The target is the DNA-binding response regulator MtrA from Nitrososphaerota. Its binding site combines a largely hydrophobic helical surface, edged by acidic residues, with a neighbouring strand and loop.

Target sequence: MTIRKILIIDDESDIAFVFKIILEEKGFVANVYNDPFIALSGYKPCYYALVMIDLRLPGMTGFELYNQLRKIDNITKICFLTSSEQFHKQYRSNEFQDFDPNLFIQKPVEITVLIDKITKIIEM

Starting nanobody: QVQLQESGGGLVQAGGSLRLSCTASGRTSSIRAMGWFRQAPGKEREFVATVAWSDGSTDYADSVKGRFTISRDNAKNTVYLQMNSLKPEDTAVYYCAAYSLDKLTIGAGWNYWGQGTQVTVSS

Structure prediction before any mutation:
């Protein structure tokens, strides 16, 4: 039996704290980093079932963090947290064209929708 | 519904200490986290500290780490903020907040707020 571990990288620490609480109530183990550089330096390849990256981070974008993680881990599932207003507009940019739209989760999100989306991503 | 009541604010000299309390009433069984936020004049409200209701794990804003301690008393539905080594820049209205599962979304912020208590740190 393996408890599924989720990494959350989001500089809004109060919101990330709530994501962690809810995911743990649903049976996951969740770790949070608020600083993308610290997250990258402490990253354990092939350890998490899912990495959730906020697209806006201090000092780098979520896409830049994704690219850095993929240099050391090309297996772990990664999804993105984004604002609701930017979701479809940013999907049409060159950076978004390489990603399945189901890998983007718009905040705010209903708890049941969140759990369904991440479960489907993990089980791919 | 959850109602939050803060107490313990006041005037204190720089370097001093103050202890804030916040008691939750109403439908408190759905509370999952409580925390403190603050808003200084002319600034946006900022996160200060949180505590998870189930296991007591905590998180702090960098500006208060090592000086502030959040704690909880689940039997009294109360959280405390111990503020030590206070600085004039800690002057703000401090708000207690709660996250409760009677709101079915996450990512929109915390769903219950107190009325705020003034903390003033003189130099």

Numbering is sequential along each chain, not by an antibody scheme. Target residues are labelled as such, and all others are the binder's. Nothing was measured in a laboratory: both the structures and the effects of edits were computed.

In the starting model, CDR2 covered target F17 and I21, while CDR3 made backbone hydrogen bonds to target V109 and I111. Each step was compared with the reference, the best design up to that point.

## Step 1: T105E and G107A

The T105E/G107A variant's predicted affinity decreased. T105 had rested against target V109 and E110, so glutamate may have met charge repulsion, or alanine may have crowded the space around G107. The variant could not be placed reliably, leaving both ideas untested.

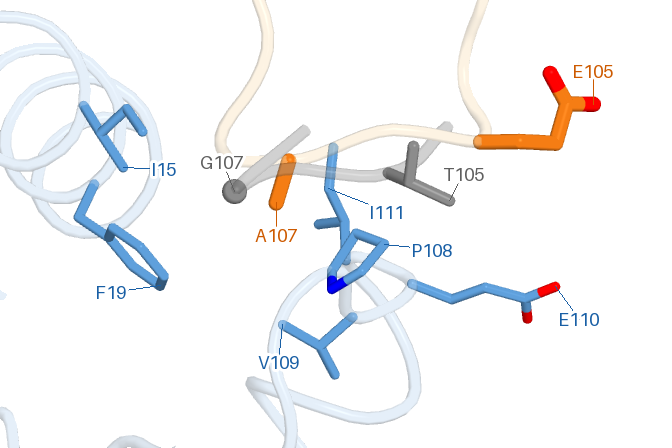
G107A and T105E overlaid on the reference pose near target P108, V109 and E110, with old side chains gray, new ones orange and target residues blue. These views use one predicted model apiece and draw its polar contacts as dashes; some don't hold up in repeat predictions, and the text doesn't count them.

## Step 2: D59H and G107V

When D59H and G107V were modeled, the complex was destabilized. H59 gained a hydrogen bond to target S13, and V107 met target V109. However, A52 left target I21 and T105 left target V109, suggesting a shift that cost more than it gained.

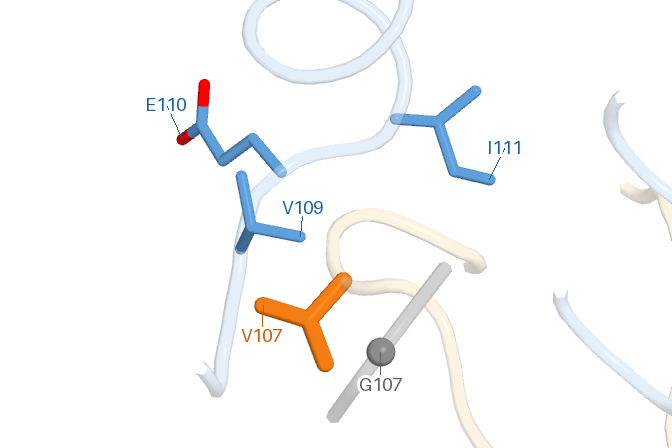
G107V near target V109, E110 and I111, with the old binder overlaid on the new pose.

## Step 3: D59L and A108T

Variant D59L/A108T gave a predicted affinity gain and became the reference. L59 kept aspartate's contact with target F17 and added target S13, while T108 touched target P108 as alanine had. Elsewhere, W110 gained a hydrogen bond to target D14, and D55 no longer lay near the like charge of target E24. Leucine plausibly suits an aromatic neighbour better than aspartate does, but neither edit was tested alone.

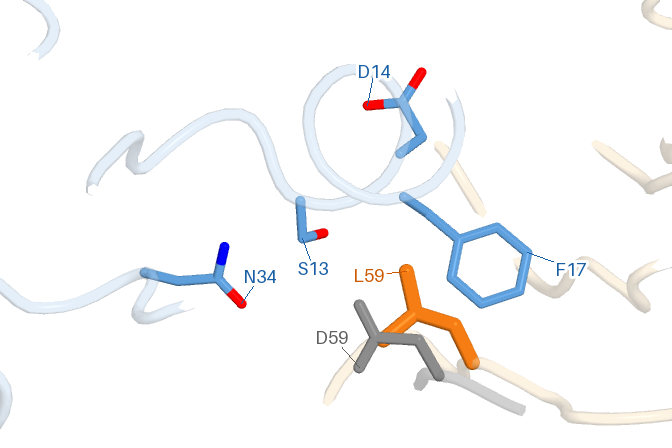
D59L beside target S13, D14 and F17.

## Step 4: G109Y

The G109Y variant's computed affinity fell. Tyrosine packed against target I15, which glycine had only grazed, but T105 and T108 lost their packing along target P108, V109 and E110. The ring may have levered CDR3 away from that loop.

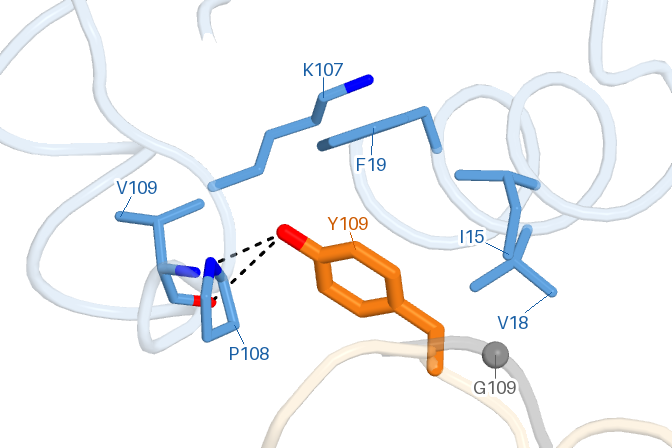
G109Y near target I15, V18 and F19.

## Step 5: T58I

With T58I modeled, the complex was essentially unaffected, and the edit was not kept. Both side chains merely brushed target F17. Small changes elsewhere, including S57 meeting target F17 and D55 nearing target E24 again, brought no net benefit.

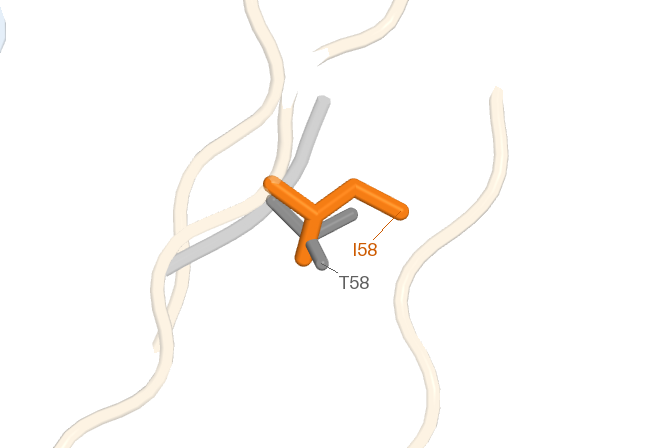
The binder's T58I edit.

## Step 6: A52V

Variant A52V showed a large predicted affinity loss. In CDR2, alanine's methyl group had fitted against target F17 and I21. Branched valine was probably too bulky there, although no dependable pose emerged to confirm it.

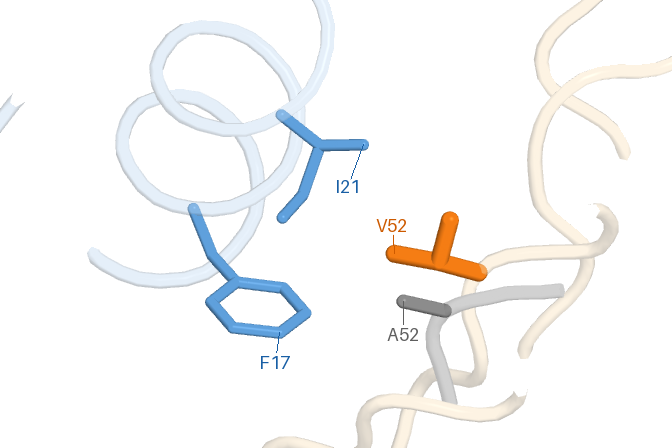
A52V beside target F17 and I21.

## Step 7: S57L, L59H, I106V and G107E

With S57L, L59H, I106V and G107E, predicted affinity dropped sharply. L59 had covered target S13 and F17, and I106 had sat among target F19, I22, I111 and L114. S57 and G107 had made only glancing contact. A charge near target I15 and F19 could have been costly, but the uncertain pose and simultaneous edits prevented assigning a cause.

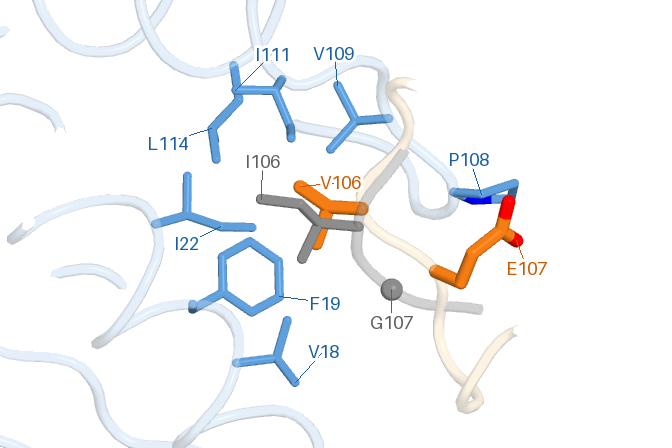
I106V and G107E near target F19, I22 and V109.

## Step 8: T50S and L104F

Modeling T50S with L104F left the complex about as stable, and the reference stood. Serine preserved threonine's packing against target F17. F104 retained the hydrogen bond to target I111, a backbone interaction that different side chains can support.

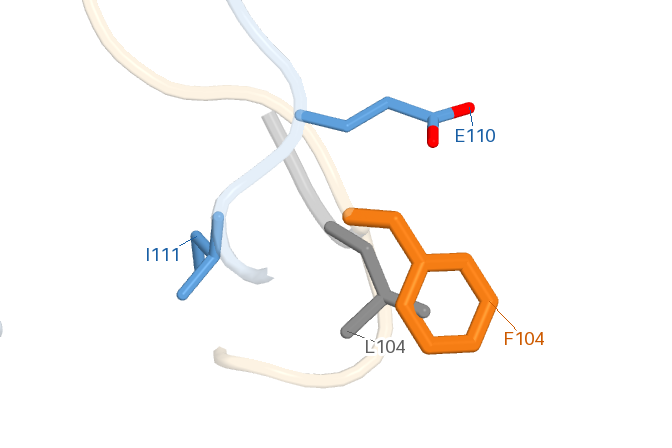
L104F beside target E110 and I111.

## Step 9: T50S, L104F, G107S and T108S

Combining T50S, L104F, G107S and T108S produced a large predicted affinity loss. S107 packed against target P108, but position 108 lost that contact. The backbone bond from 104 to target I111 disappeared, as did T105's packing. Since the first two edits had been neutral together, the added CDR3 serines seem to have disturbed the loop in this setting.

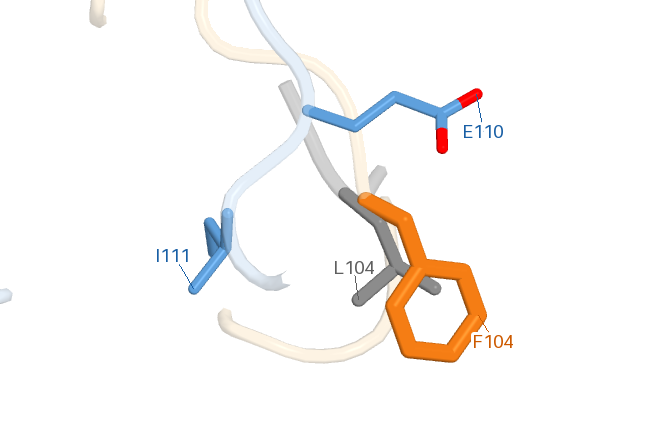
L104F in the combined variant, near target E110 and I111.

## Step 10: I106F

The I106F variant's predicted affinity was maintained, and isoleucine stayed. Phenylalanine kept the backbone bond to target V109 and reached target I15 and K107, but lost target I111, while T105 lost its packing. These changes may have cancelled out.

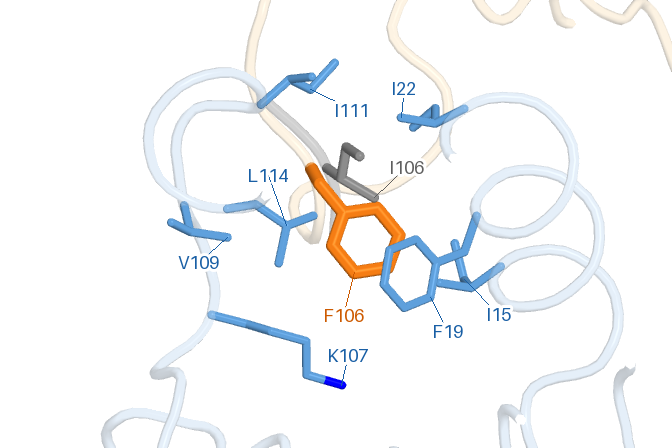
I106F among target I15, F19, I22 and L114.

## Step 11: I106Q

When I106Q was modeled, the complex was strongly destabilized. Glutamine held no consistent contact where isoleucine had occupied a hydrophobic pocket, and both backbone bonds to the target loop vanished. Burying an amide without hydrogen-bond partners is costly, which likely explains the contrast with phenylalanine.

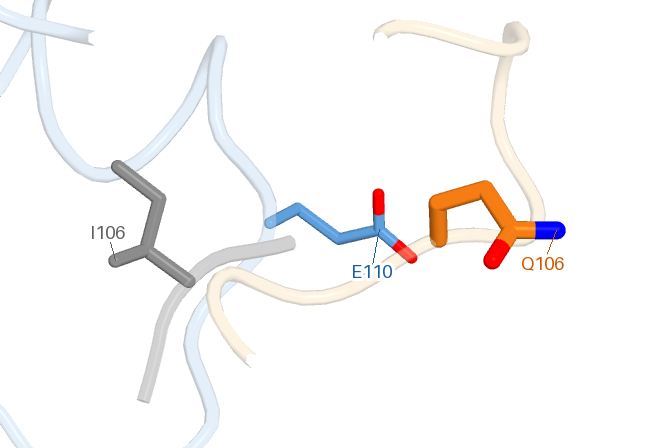
I106Q and target E110, with the old binder overlaid on the new pose.

## Step 12: T105Q

Variant T105Q matched the reference in predicted affinity and was not kept. Glutamine lay against target V109 and E110 as threonine had, although W110 lost contact with target V18. Position 105 apparently had room for a longer neutral side chain.

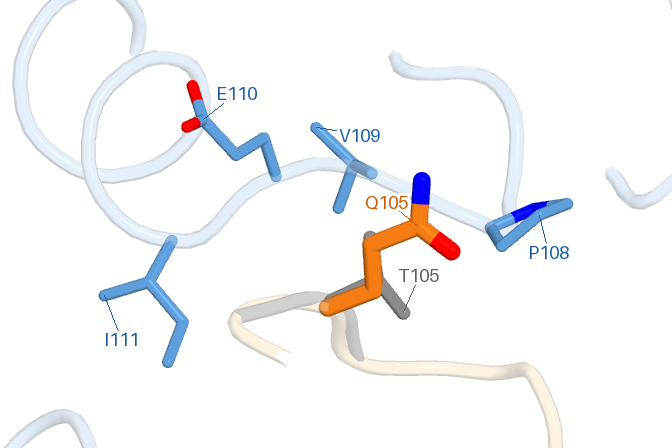
T105Q beside target V109 and E110.

## Step 13: A33G, A52S, L59D and S100L

The A33G/A52S/L59D/S100L variant's computed affinity decreased greatly, and its placement was unreliable. A33 and S100 had made little or no contact, whereas A52 and L59 had both packed against target F17. Making that pair polar may have spoiled the hydrophobic fit, though no edit was isolated.

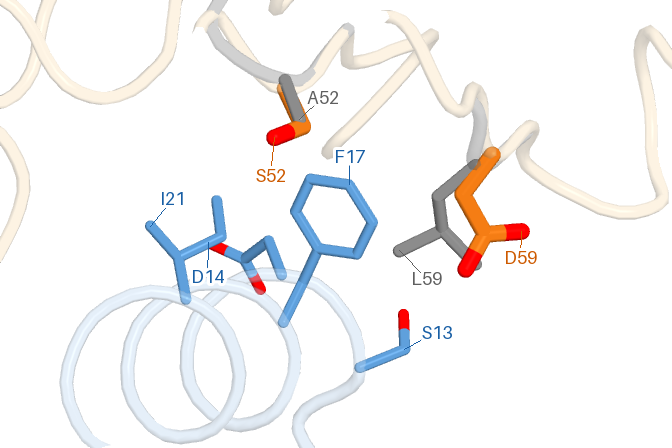
L59D and A52S overlaid on the reference pose near target S13, F17 and I21.

## Step 14: L104N

With L104N modeled, the complex was stabilized, and this variant became the reference. Asparagine kept the backbone bond to target I111, and I106 regained contact with target V18. That contact had also appeared in neutral variants, so the contacts did not explain the improvement.

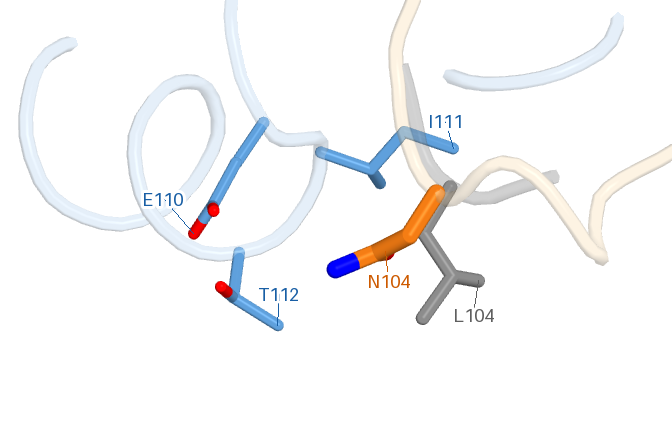
L104N near target E110, I111 and T112.

## Step 15: T105L, I106V, G107S and T108A

Variant T105L/I106V/G107S/T108A gave a predicted affinity gain and was kept. L105 still packed against target V109 and E110. V106 lost target V18 but retained target F19, I22 and I111 and its backbone bond. S107 and A108 only skimmed the surface, while N104 gained packing against target E110 and I111, and S57 against target F17. I106V and G107S had each appeared in much poorer variants, so their effects may depend on accompanying edits.

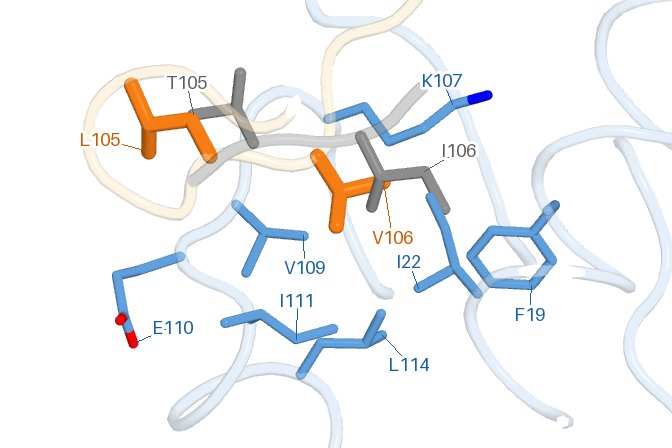
I106V and T105L near target F19, I22, V109 and E110.

## What the predictions favor

The best design came from step 15, with predicted binding far better than the start. It carried D59L, L104N, T105L, I106V and G107S, with position 108 back to alanine.

Final sequence: QVQLQESGGGLVQAGGSLRLSCTASGRTSSIRAMGWFRQAPGKEREFVATVAWSDGSTLYADSVKGRFTISRDNAKNTVYLQMNSLKPEDTAVYYCAAYSLDKNLVSAGWNYWGQGTQVTVSS

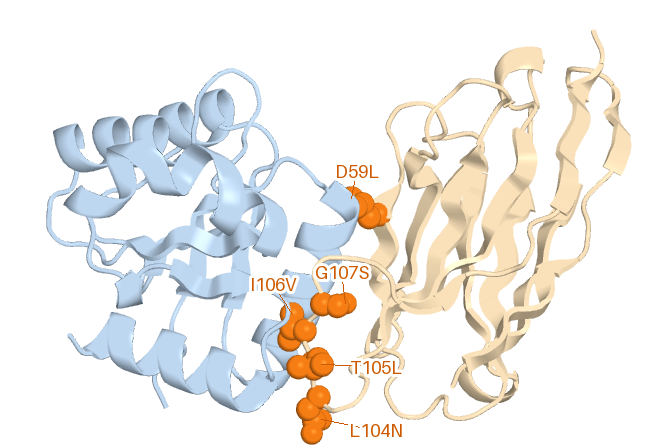
The final complex, with the target pale blue, the binder pale orange and side chains changed from the start as orange spheres.

The predictions favor a CDR3 whose backbone at 104 and 106 bonds to target I111 and V109. Position 106 needs a hydrophobic side chain facing target F19 and I22. Asparagine is preferred at 104, and uncharged residues suit 105. In CDR2, small A52 and nonpolar L59 cover target F17. Around this core, the best model retained R32's salt bridge to target E25, with F37, F47 and W110 meeting target D14.

The predictions argue against glutamine at 106 and added bulk at 52 or 109. Less certainly, because the evidence came from combined edits, they also discourage acidic residues at 59, 105 and 107.